Biochemist: Which surface of the target does this nanobody cover?

Structural biologist: A short helix and the neighbouring strands and loops of an NlpC/P60 domain-containing protein from Acinetobacter. Every structure and binding outcome here is computed, and none is measured.

Biochemist: The target sequence is: MSIDNLLDRTWSNEYTCNEFAIEAWMQITGEDIAKRLQDSLNGQKPFKKLRKQKSPCIVYMTNNDRSSTHVGLFYCDKLLHLTPCGVQFIPLEFMQNHFKEVRFYK

The starting nanobody is: QVQLVESGGGLVQAGGSLRLSCAASGSDRPMDFMGWYRQAPGKQRELVAAIYSNGKTKYGDFVKGRFTISRGNAKNTVYLQMNSLSVEDTAVYYCAAVLWESGGYIKPYWGQGTQVTVSS

Co-folded model of the target and the binder:
């Protein structure tokens, strides 16, 4: 599944890493995860936690502080995510240890 | 501009050793990640070894203890000691370096690659 059409998305107050992850997940899997993501932010556990990354899966990155949480997708052995500087599709290990904790969900 | 200069590749007999080096220039701060990837013809580029600014290392599963990544005294230099080489290690080896930016942005830099050829 090509993701080339996603590479031009830009960050805004209304479109952050969360909204990008929802859009990309829909394109890759056909599933709308907007409600599941909202439920997760409200303390529910609508995602299955994975022991290790699996293509595709949700990548949750945190420094144990809600203001420093970030979300992306693991797809085709790379991290697909939106940042204030644009979309990246890069080896996951490039960001490893940048956040205190990285978790994988499906 | 960050530039990566690789050296140390070449032809080696199976069972032999090589030491690759990579120096990053053009940054006024240490790289957050430096590492090596390799790519053989017709194959995907794969992680060989990486070292982070905090000293943590990561190795590809195929390394099996044969290779060791280390930092040099100059902060933006890394070495890959490759021992017990076999023909399956024949590939172009690329240095990669990364700076972490605010907002989760990952700024990668890649070298041009150095050929490693292992003959039996």

Numbering is sequential along each chain, with no antibody scheme. Before I order the binder mutant p.Tyr52Ser/p.Ile106Gln, is it expected to hurt binding?

Structural biologist: Tyr52 in CDR2 hydrogen-bonds to the target's Glu93 backbone and touches Gln96. Ile106 in CDR3 lies against target Ile90, Phe94 and Met95, its backbone bonding to Gln88. Yes, predicted binding suffers badly, with no reliable pose. Lost aromatic or hydrophobic packing could be responsible.

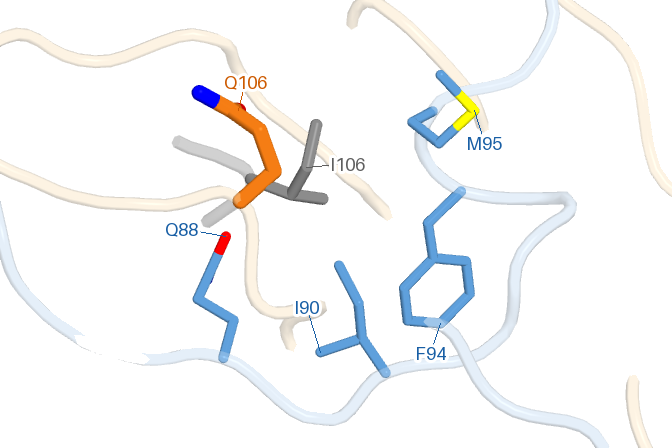
The p.Ile106Gln change overlaid on the earlier pose, old side chain gray, new orange, and target Gln88, Ile90, Phe94 and Met95 blue. Dashes in these pictures mark polar contacts in a single prediction; a bond that most other predictions lack is treated as absent in the text.

Biochemist: Is p.Tyr52Asn/p.Gly104Leu predicted to bind more tightly than the incumbent, our starting design?

Structural biologist: Tyr52 meets the target helix, while Gly104 in CDR3 grazes target His81, Thr83, Gln88 and Phe99. No, computed binding is far weaker. Without a dependable complex, I cannot separate losing the ring from adding bulk.

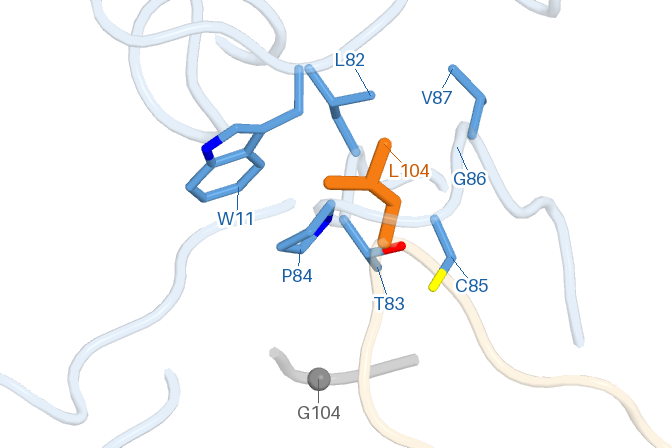
The p.Gly104Leu change on the earlier pose, near target Thr83, Pro84 and Cys85.

Biochemist: Does p.Gly103Tyr improve modelled binding?

Structural biologist: Gly103 in CDR3 only brushes target His70, Thr83 and Pro84. No, the prediction is roughly neutral. Tyrosine rests against Pro84, apparently accommodated but adding little.

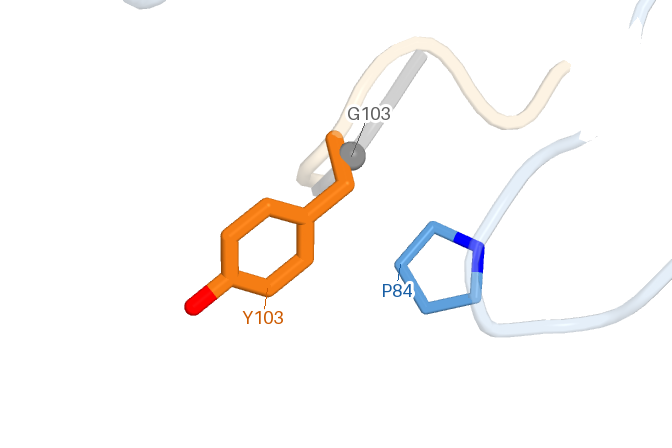
The p.Gly103Tyr change beside target Pro84.

Biochemist: Does p.Val98Ile/p.Tyr105His weaken or strengthen the predicted grip?

Structural biologist: In CDR3, Val98 touches target Phe94, and Tyr105 covers target Thr83, Cys85 and Gln88. It greatly weakens the modelled grip, leaving placement uncertain. Isoleucine may crowd Phe94, or the smaller histidine may cover its patch poorly.

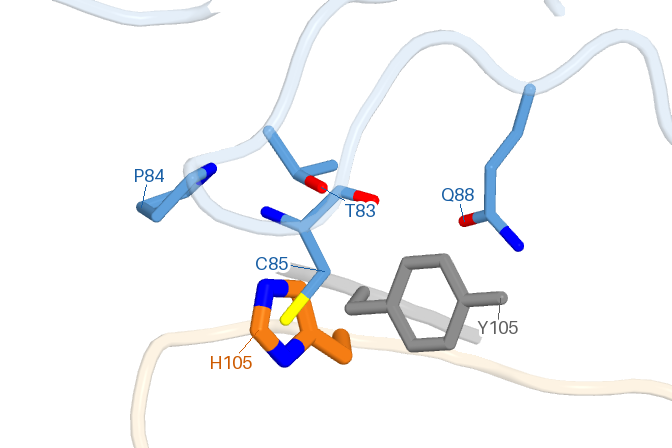
The p.Tyr105His change on the earlier pose, with target Thr83, Pro84, Cys85 and Gln88.

Biochemist: Before p.Gly104Pro/p.Ile106Val goes on the order sheet, does it hurt computed binding?

Structural biologist: Gly104 makes only glancing contact, while Ile106 meets target Ile90, Phe94 and Met95. No, it is predicted to help, and becomes the incumbent. Pro104 nestles against target His70, Thr83, Pro84 and Phe99. Val106 keeps the Met95 contact and backbone bond to target Gln88, and the binder's Gly103 backbone gains a hydrogen bond to target His98. Proline may fill space and stiffen the loop, though neither mutation can be credited alone.

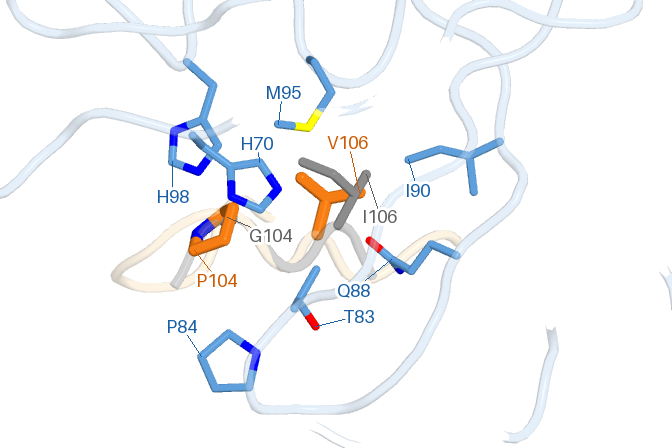
The p.Gly104Pro/p.Ile106Val pair with target His70, Pro84, Gln88 and Met95.

Biochemist: Is p.Trp100Asn/p.Pro104Thr expected to bind more tightly than this new incumbent?

Structural biologist: Trp100 in CDR3 hydrogen-bonds to the target's Phe94 backbone and leans on Asn97 and His98; Pro104 sits as just described. No, predicted binding is weaker. Asn100 bonds to target His98, and binder Asn54 to target Asn97, but the Phe94 bond goes and Thr104 loses target Thr83 and Pro84. The new bonds seemingly cannot repay those losses.

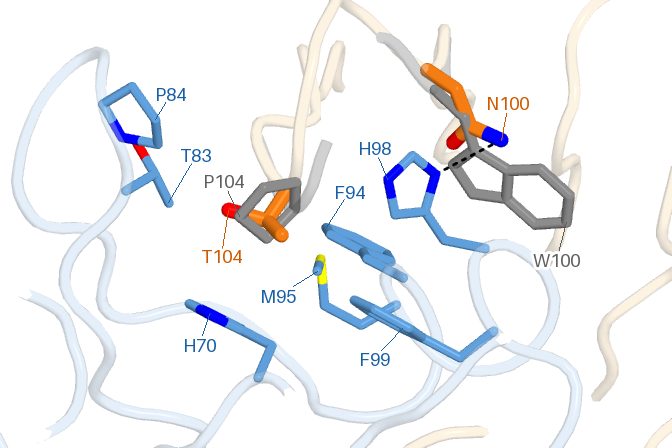
The p.Trp100Asn/p.Pro104Thr pair with target His70, Thr83, Phe94 and His98.

Biochemist: Does p.Pro104Asn/p.Val106Leu improve predicted binding?

Structural biologist: Pro104 touches target His70, Thr83, Pro84 and Phe99, and Val106 target Met95. No, it makes computed binding worse. Asn104 bonds to target His98 but leaves Thr83 and Pro84, and binder Gly103 loses its His98 bond. Leu106 additionally reaches target Ile90 and Phe94. The loop may be seated less well.

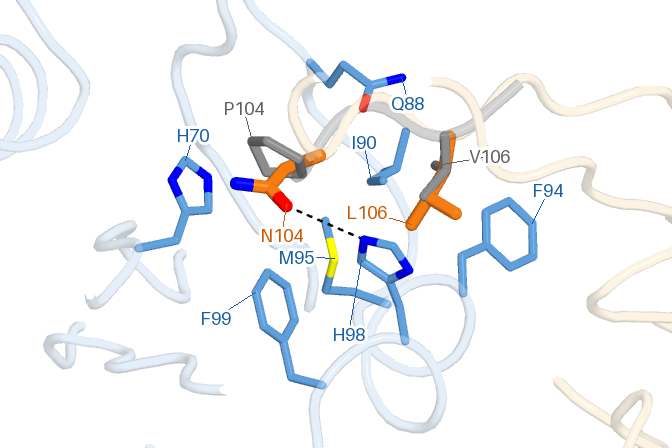
The p.Pro104Asn/p.Val106Leu pair with target His70, Ile90, Phe94 and His98.

Biochemist: Does p.Pro30Ile/p.Gly103Pro loosen or tighten the modelled grip?

Structural biologist: Pro30 in CDR1 has no lasting target contact, and Gly103's backbone bonds to target His98. Neither; the expected grip is essentially unchanged, so the incumbent stays. Pro103 trades that bond for packing against target His98 and Phe99, while the binder's Tyr105 backbone bonds to His98, perhaps an even exchange.

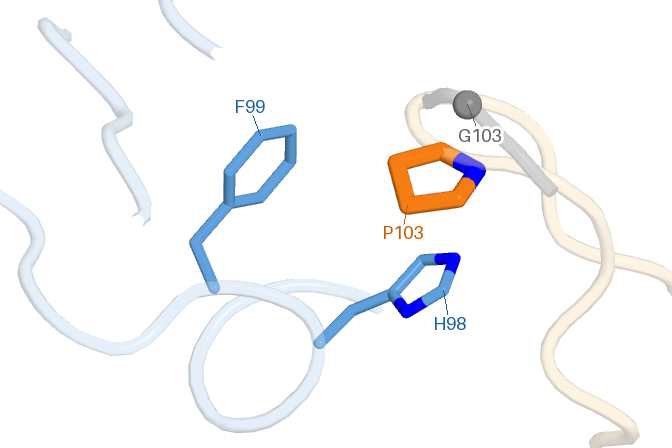
The p.Gly103Pro change beside target His98 and Phe99.

Biochemist: Before I order p.Tyr105Arg, is it expected to hurt binding?

Structural biologist: Tyr105 spans target Thr83, Cys85 and Gln88. Yes, predicted binding suffers. Arginine keeps the first two but loses Gln88, suggesting that a flat ring suits this patch better than a flexible, charged chain.

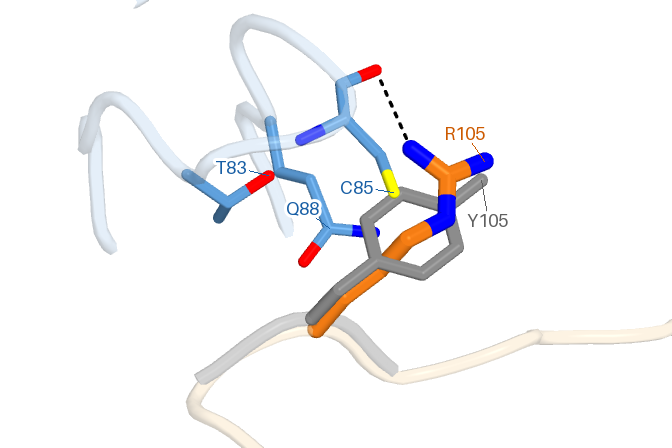
The p.Tyr105Arg change with target Thr83, Cys85 and Gln88.

Biochemist: Is p.Val106Leu alone predicted to bind more tightly than the incumbent?

Structural biologist: Val106 touches target Met95 and bonds through its backbone to Gln88. No, modelled binding is far weaker. Leucine keeps both and adds target Ile90 and Phe94, so the contacts don't explain it. Possibly the compact, beta-branched valine better supports the loop's shape.

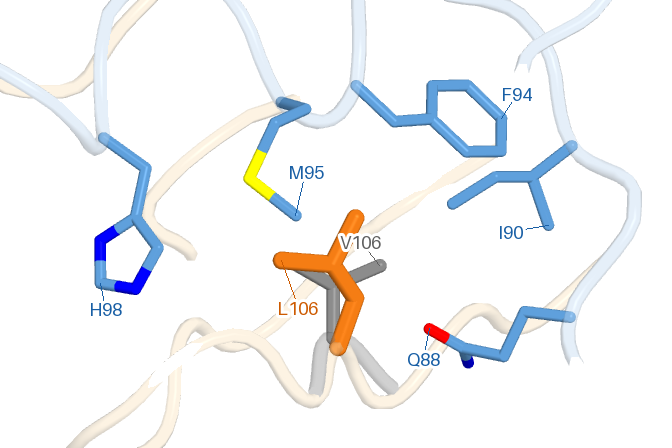
The p.Val106Leu change with target Gln88, Ile90, Phe94 and Met95.

Biochemist: Does p.Phe33Tyr/p.Lys58Leu improve computed binding?

Structural biologist: Phe33 in CDR1 presses on target Glu93 and Phe94; Lys58 in CDR2 skims target Glu93 and Gln96. No, predicted binding is much worse, with no convincing pose. The hydroxyl may not fit, or losing a positive charge near Glu93 may matter.

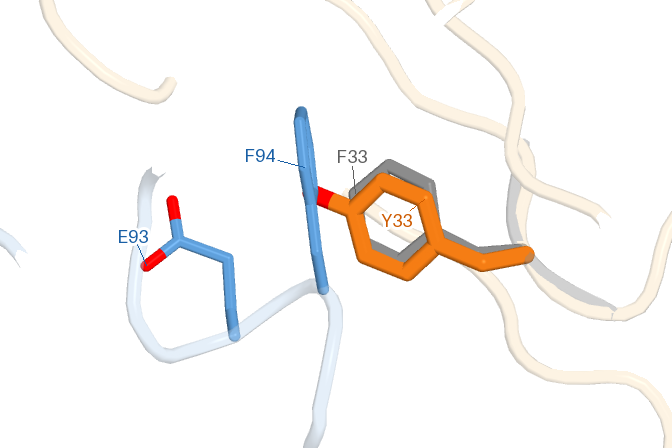
The p.Phe33Tyr change on the earlier pose, with target Glu93 and Phe94.

Biochemist: Does p.Lys58Ile/p.Pro108Asn weaken or strengthen the predicted hold?

Structural biologist: Lys58 lies near target Glu93, and Pro108 in CDR3 against target Phe94. It sharply weakens the computed hold, and no trustworthy arrangement emerges. A polar amide may suit Phe94 poorly, though the lysine is also gone.

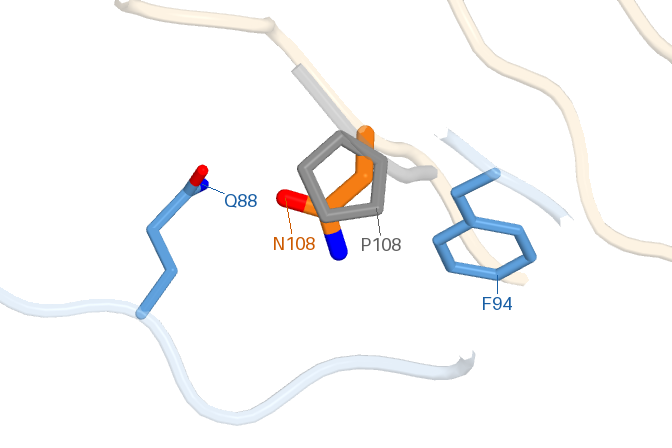
The p.Pro108Asn change on the earlier pose, with target Gln88 and Phe94.

Biochemist: Before I add p.Trp100Val/p.Pro108Lys to the order, is it predicted to hurt binding?

Structural biologist: Both original residues engage target Phe94, with Trp100 also covering Asn97 and His98. Yes, expected binding suffers severely, and the pose is unresolved. Valine cannot supply tryptophan's side-chain hydrogen bond, and lysine brings charge to a hydrophobic contact; either could contribute.

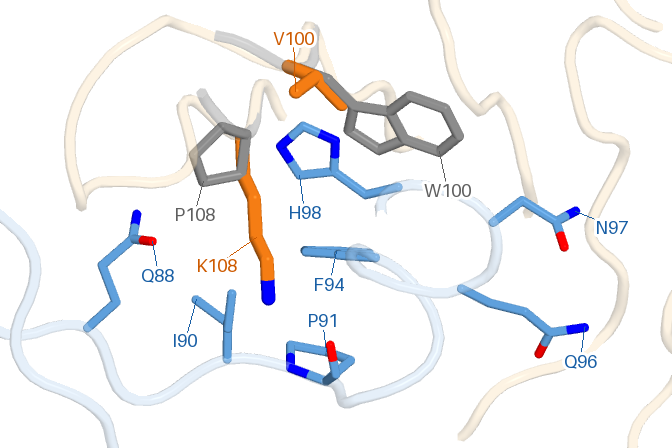
The p.Trp100Val/p.Pro108Lys pair on the earlier pose, with target Phe94, Asn97 and His98.

Biochemist: Is p.Phe33Lys/p.Tyr52Ser expected to bind more tightly than the incumbent?

Structural biologist: Together those rings cover target Glu93, Phe94 and Gln96. No, predicted binding is far weaker, without a credible pose. Removing both probably strips packing from the helix.

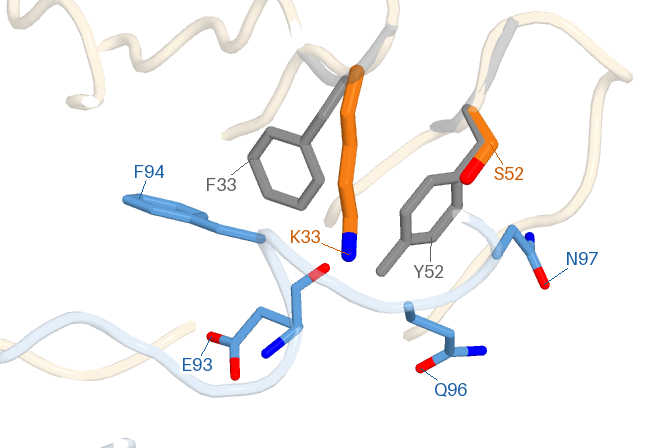
The p.Phe33Lys/p.Tyr52Ser pair on the earlier pose, with target Glu93, Phe94 and Gln96.

Biochemist: Does p.Ala96Leu improve predicted binding?

Structural biologist: Ala96, at the base of CDR3, touches target Phe94. No, it makes modelled binding much worse. The nanobody cannot be placed reliably; leucine probably takes space that the target's ring needs.

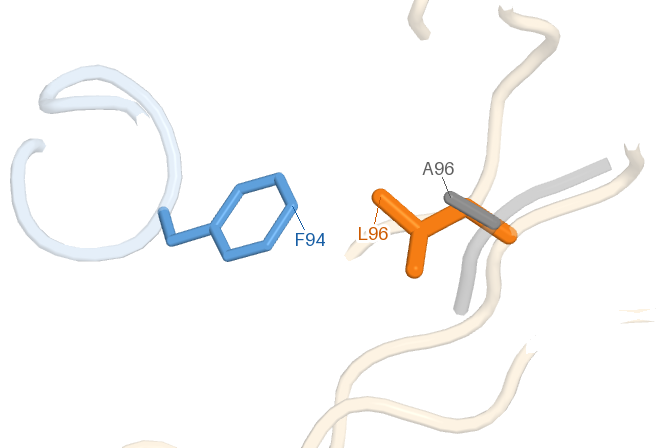
The p.Ala96Leu change beside target Phe94.

Biochemist: Does p.Trp100Tyr weaken or strengthen the computed grip?

Structural biologist: Trp100 bonds to the target's Phe94 backbone and rests on Asn97 and His98. It strengthens the predicted grip, giving a new incumbent. Tyrosine keeps the packing and hydrogen-bonds to the target backbone at Phe94, Asn97 and His98. Binder Asn54 also bonds to Asn97, and binder Val106 reaches His98. The smaller ring and its hydroxyl seem to fit the helix's end better.

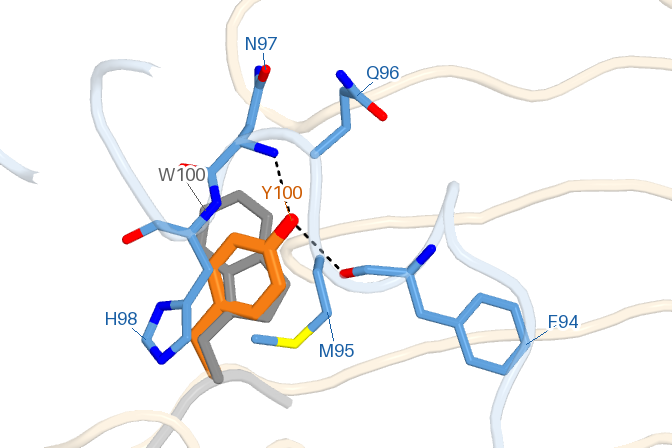
The p.Trp100Tyr change with target Phe94, Asn97 and His98.

Biochemist: Before I order p.Pro104Thr/p.Val106Leu on that background, is it expected to hurt binding?

Structural biologist: Pro104 meets target His70, Thr83, Pro84 and Phe99; Val106 now meets target Met95 and His98. Yes, computed binding suffers greatly. Thr104 loses Pro84, and Leu106 exchanges His98 for target Ile90 and Phe94. Binder Glu101 loses its backbone bond to His98 and binder Tyr105 leaves Thr83, suggesting a disturbance along the loop.

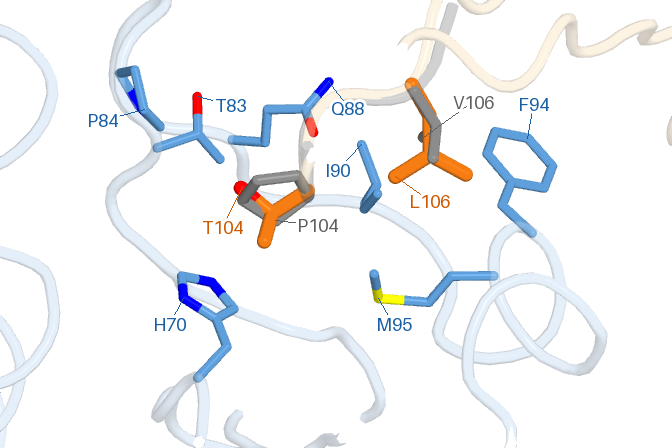
The p.Pro104Thr/p.Val106Leu pair with target Thr83, Pro84, Ile90 and Phe94.

Biochemist: Is p.Val98Trp/p.Tyr100Ile predicted to bind more tightly than the incumbent?

Structural biologist: Val98 borders target Phe94, and Tyr100 bonds to the nearby target backbone. No, expected binding is far weaker, with no well-defined complex. Tryptophan may be too bulky, while isoleucine lacks both ring and hydroxyl.

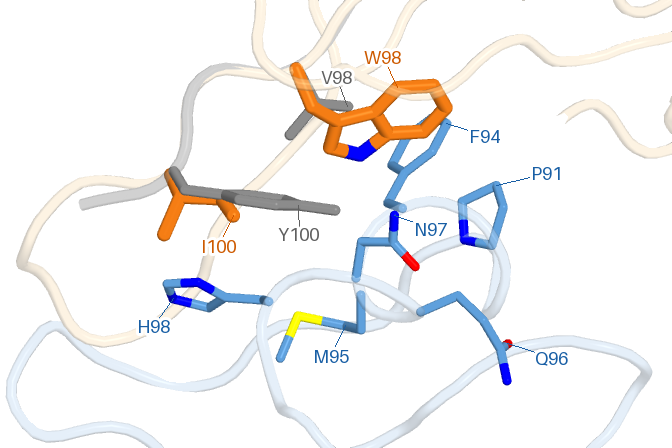
The p.Val98Trp/p.Tyr100Ile pair on the earlier pose, with target Phe94, Asn97 and His98.

Biochemist: Does p.Glu101Met/p.Ser102Pro improve modelled binding?

Structural biologist: In CDR3, Glu101's backbone bonds to target His98, while Ser102 makes no persistent contact. Yes, predicted binding improves, and both mutations are kept. Met101 retains the bond and Pro102 stays off the target. The binder's Tyr105 backbone gains a bond to His98, but that also appears in a neutral mutant, so contacts hardly explain the gain. Loop stiffening is one possibility.

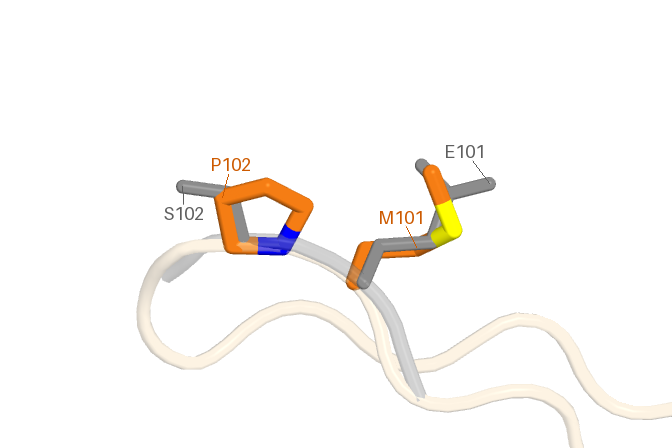
The p.Glu101Met/p.Ser102Pro pair, with no target residue close enough to draw.

Biochemist: Which design ranks highest overall?

Structural biologist: The one carrying p.Trp100Tyr/p.Glu101Met/p.Ser102Pro/p.Gly104Pro/p.Ile106Val. It has a confidently modelled interface and is predicted to bind far better than the start.

Its sequence is: QVQLVESGGGLVQAGGSLRLSCAASGSDRPMDFMGWYRQAPGKQRELVAAIYSNGKTKYGDFVKGRFTISRGNAKNTVYLQMNSLSVEDTAVYYCAAVLYMPGPYVKPYWGQGTQVTVSS

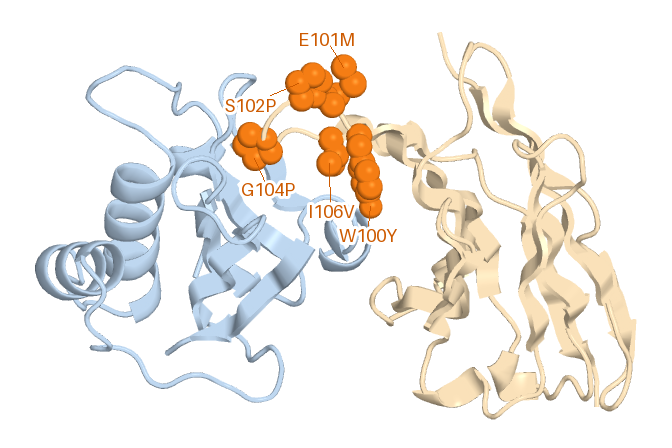
The final complex, target pale blue and binder pale orange, with side chains that differ from the start as orange spheres.

Biochemist: So what does this target want from a binder?

Structural biologist: The predictions favor a snug hydrophobic cradle for target Phe94, built from binder Phe33, Ala96, Val98 and Pro108 with framework Tyr37 and Trp110. Binder Tyr37 and Tyr52 hydrogen-bond to target Glu93, with the binder's Leu47 and Lys58 alongside. The framework roles rest on modelled contacts alone.

Along CDR3, they favor tyrosine at 100 to bond with the target backbone, proline at 104 together with valine at 106, and a broad aromatic ring at 105. Methionine and proline at 101 and 102 help as a pair, 103 appears tolerant, and the loop's backbone bonds to target Gln88 and His98.

They argue against leucine at 96 or 106 and arginine at 105. Less certainly, because those mutations come paired, they discourage replacing the binder's rings at 33 and 52 or its lysine at 58, enlarging 98, or putting polar side chains at 104, 106 and 108.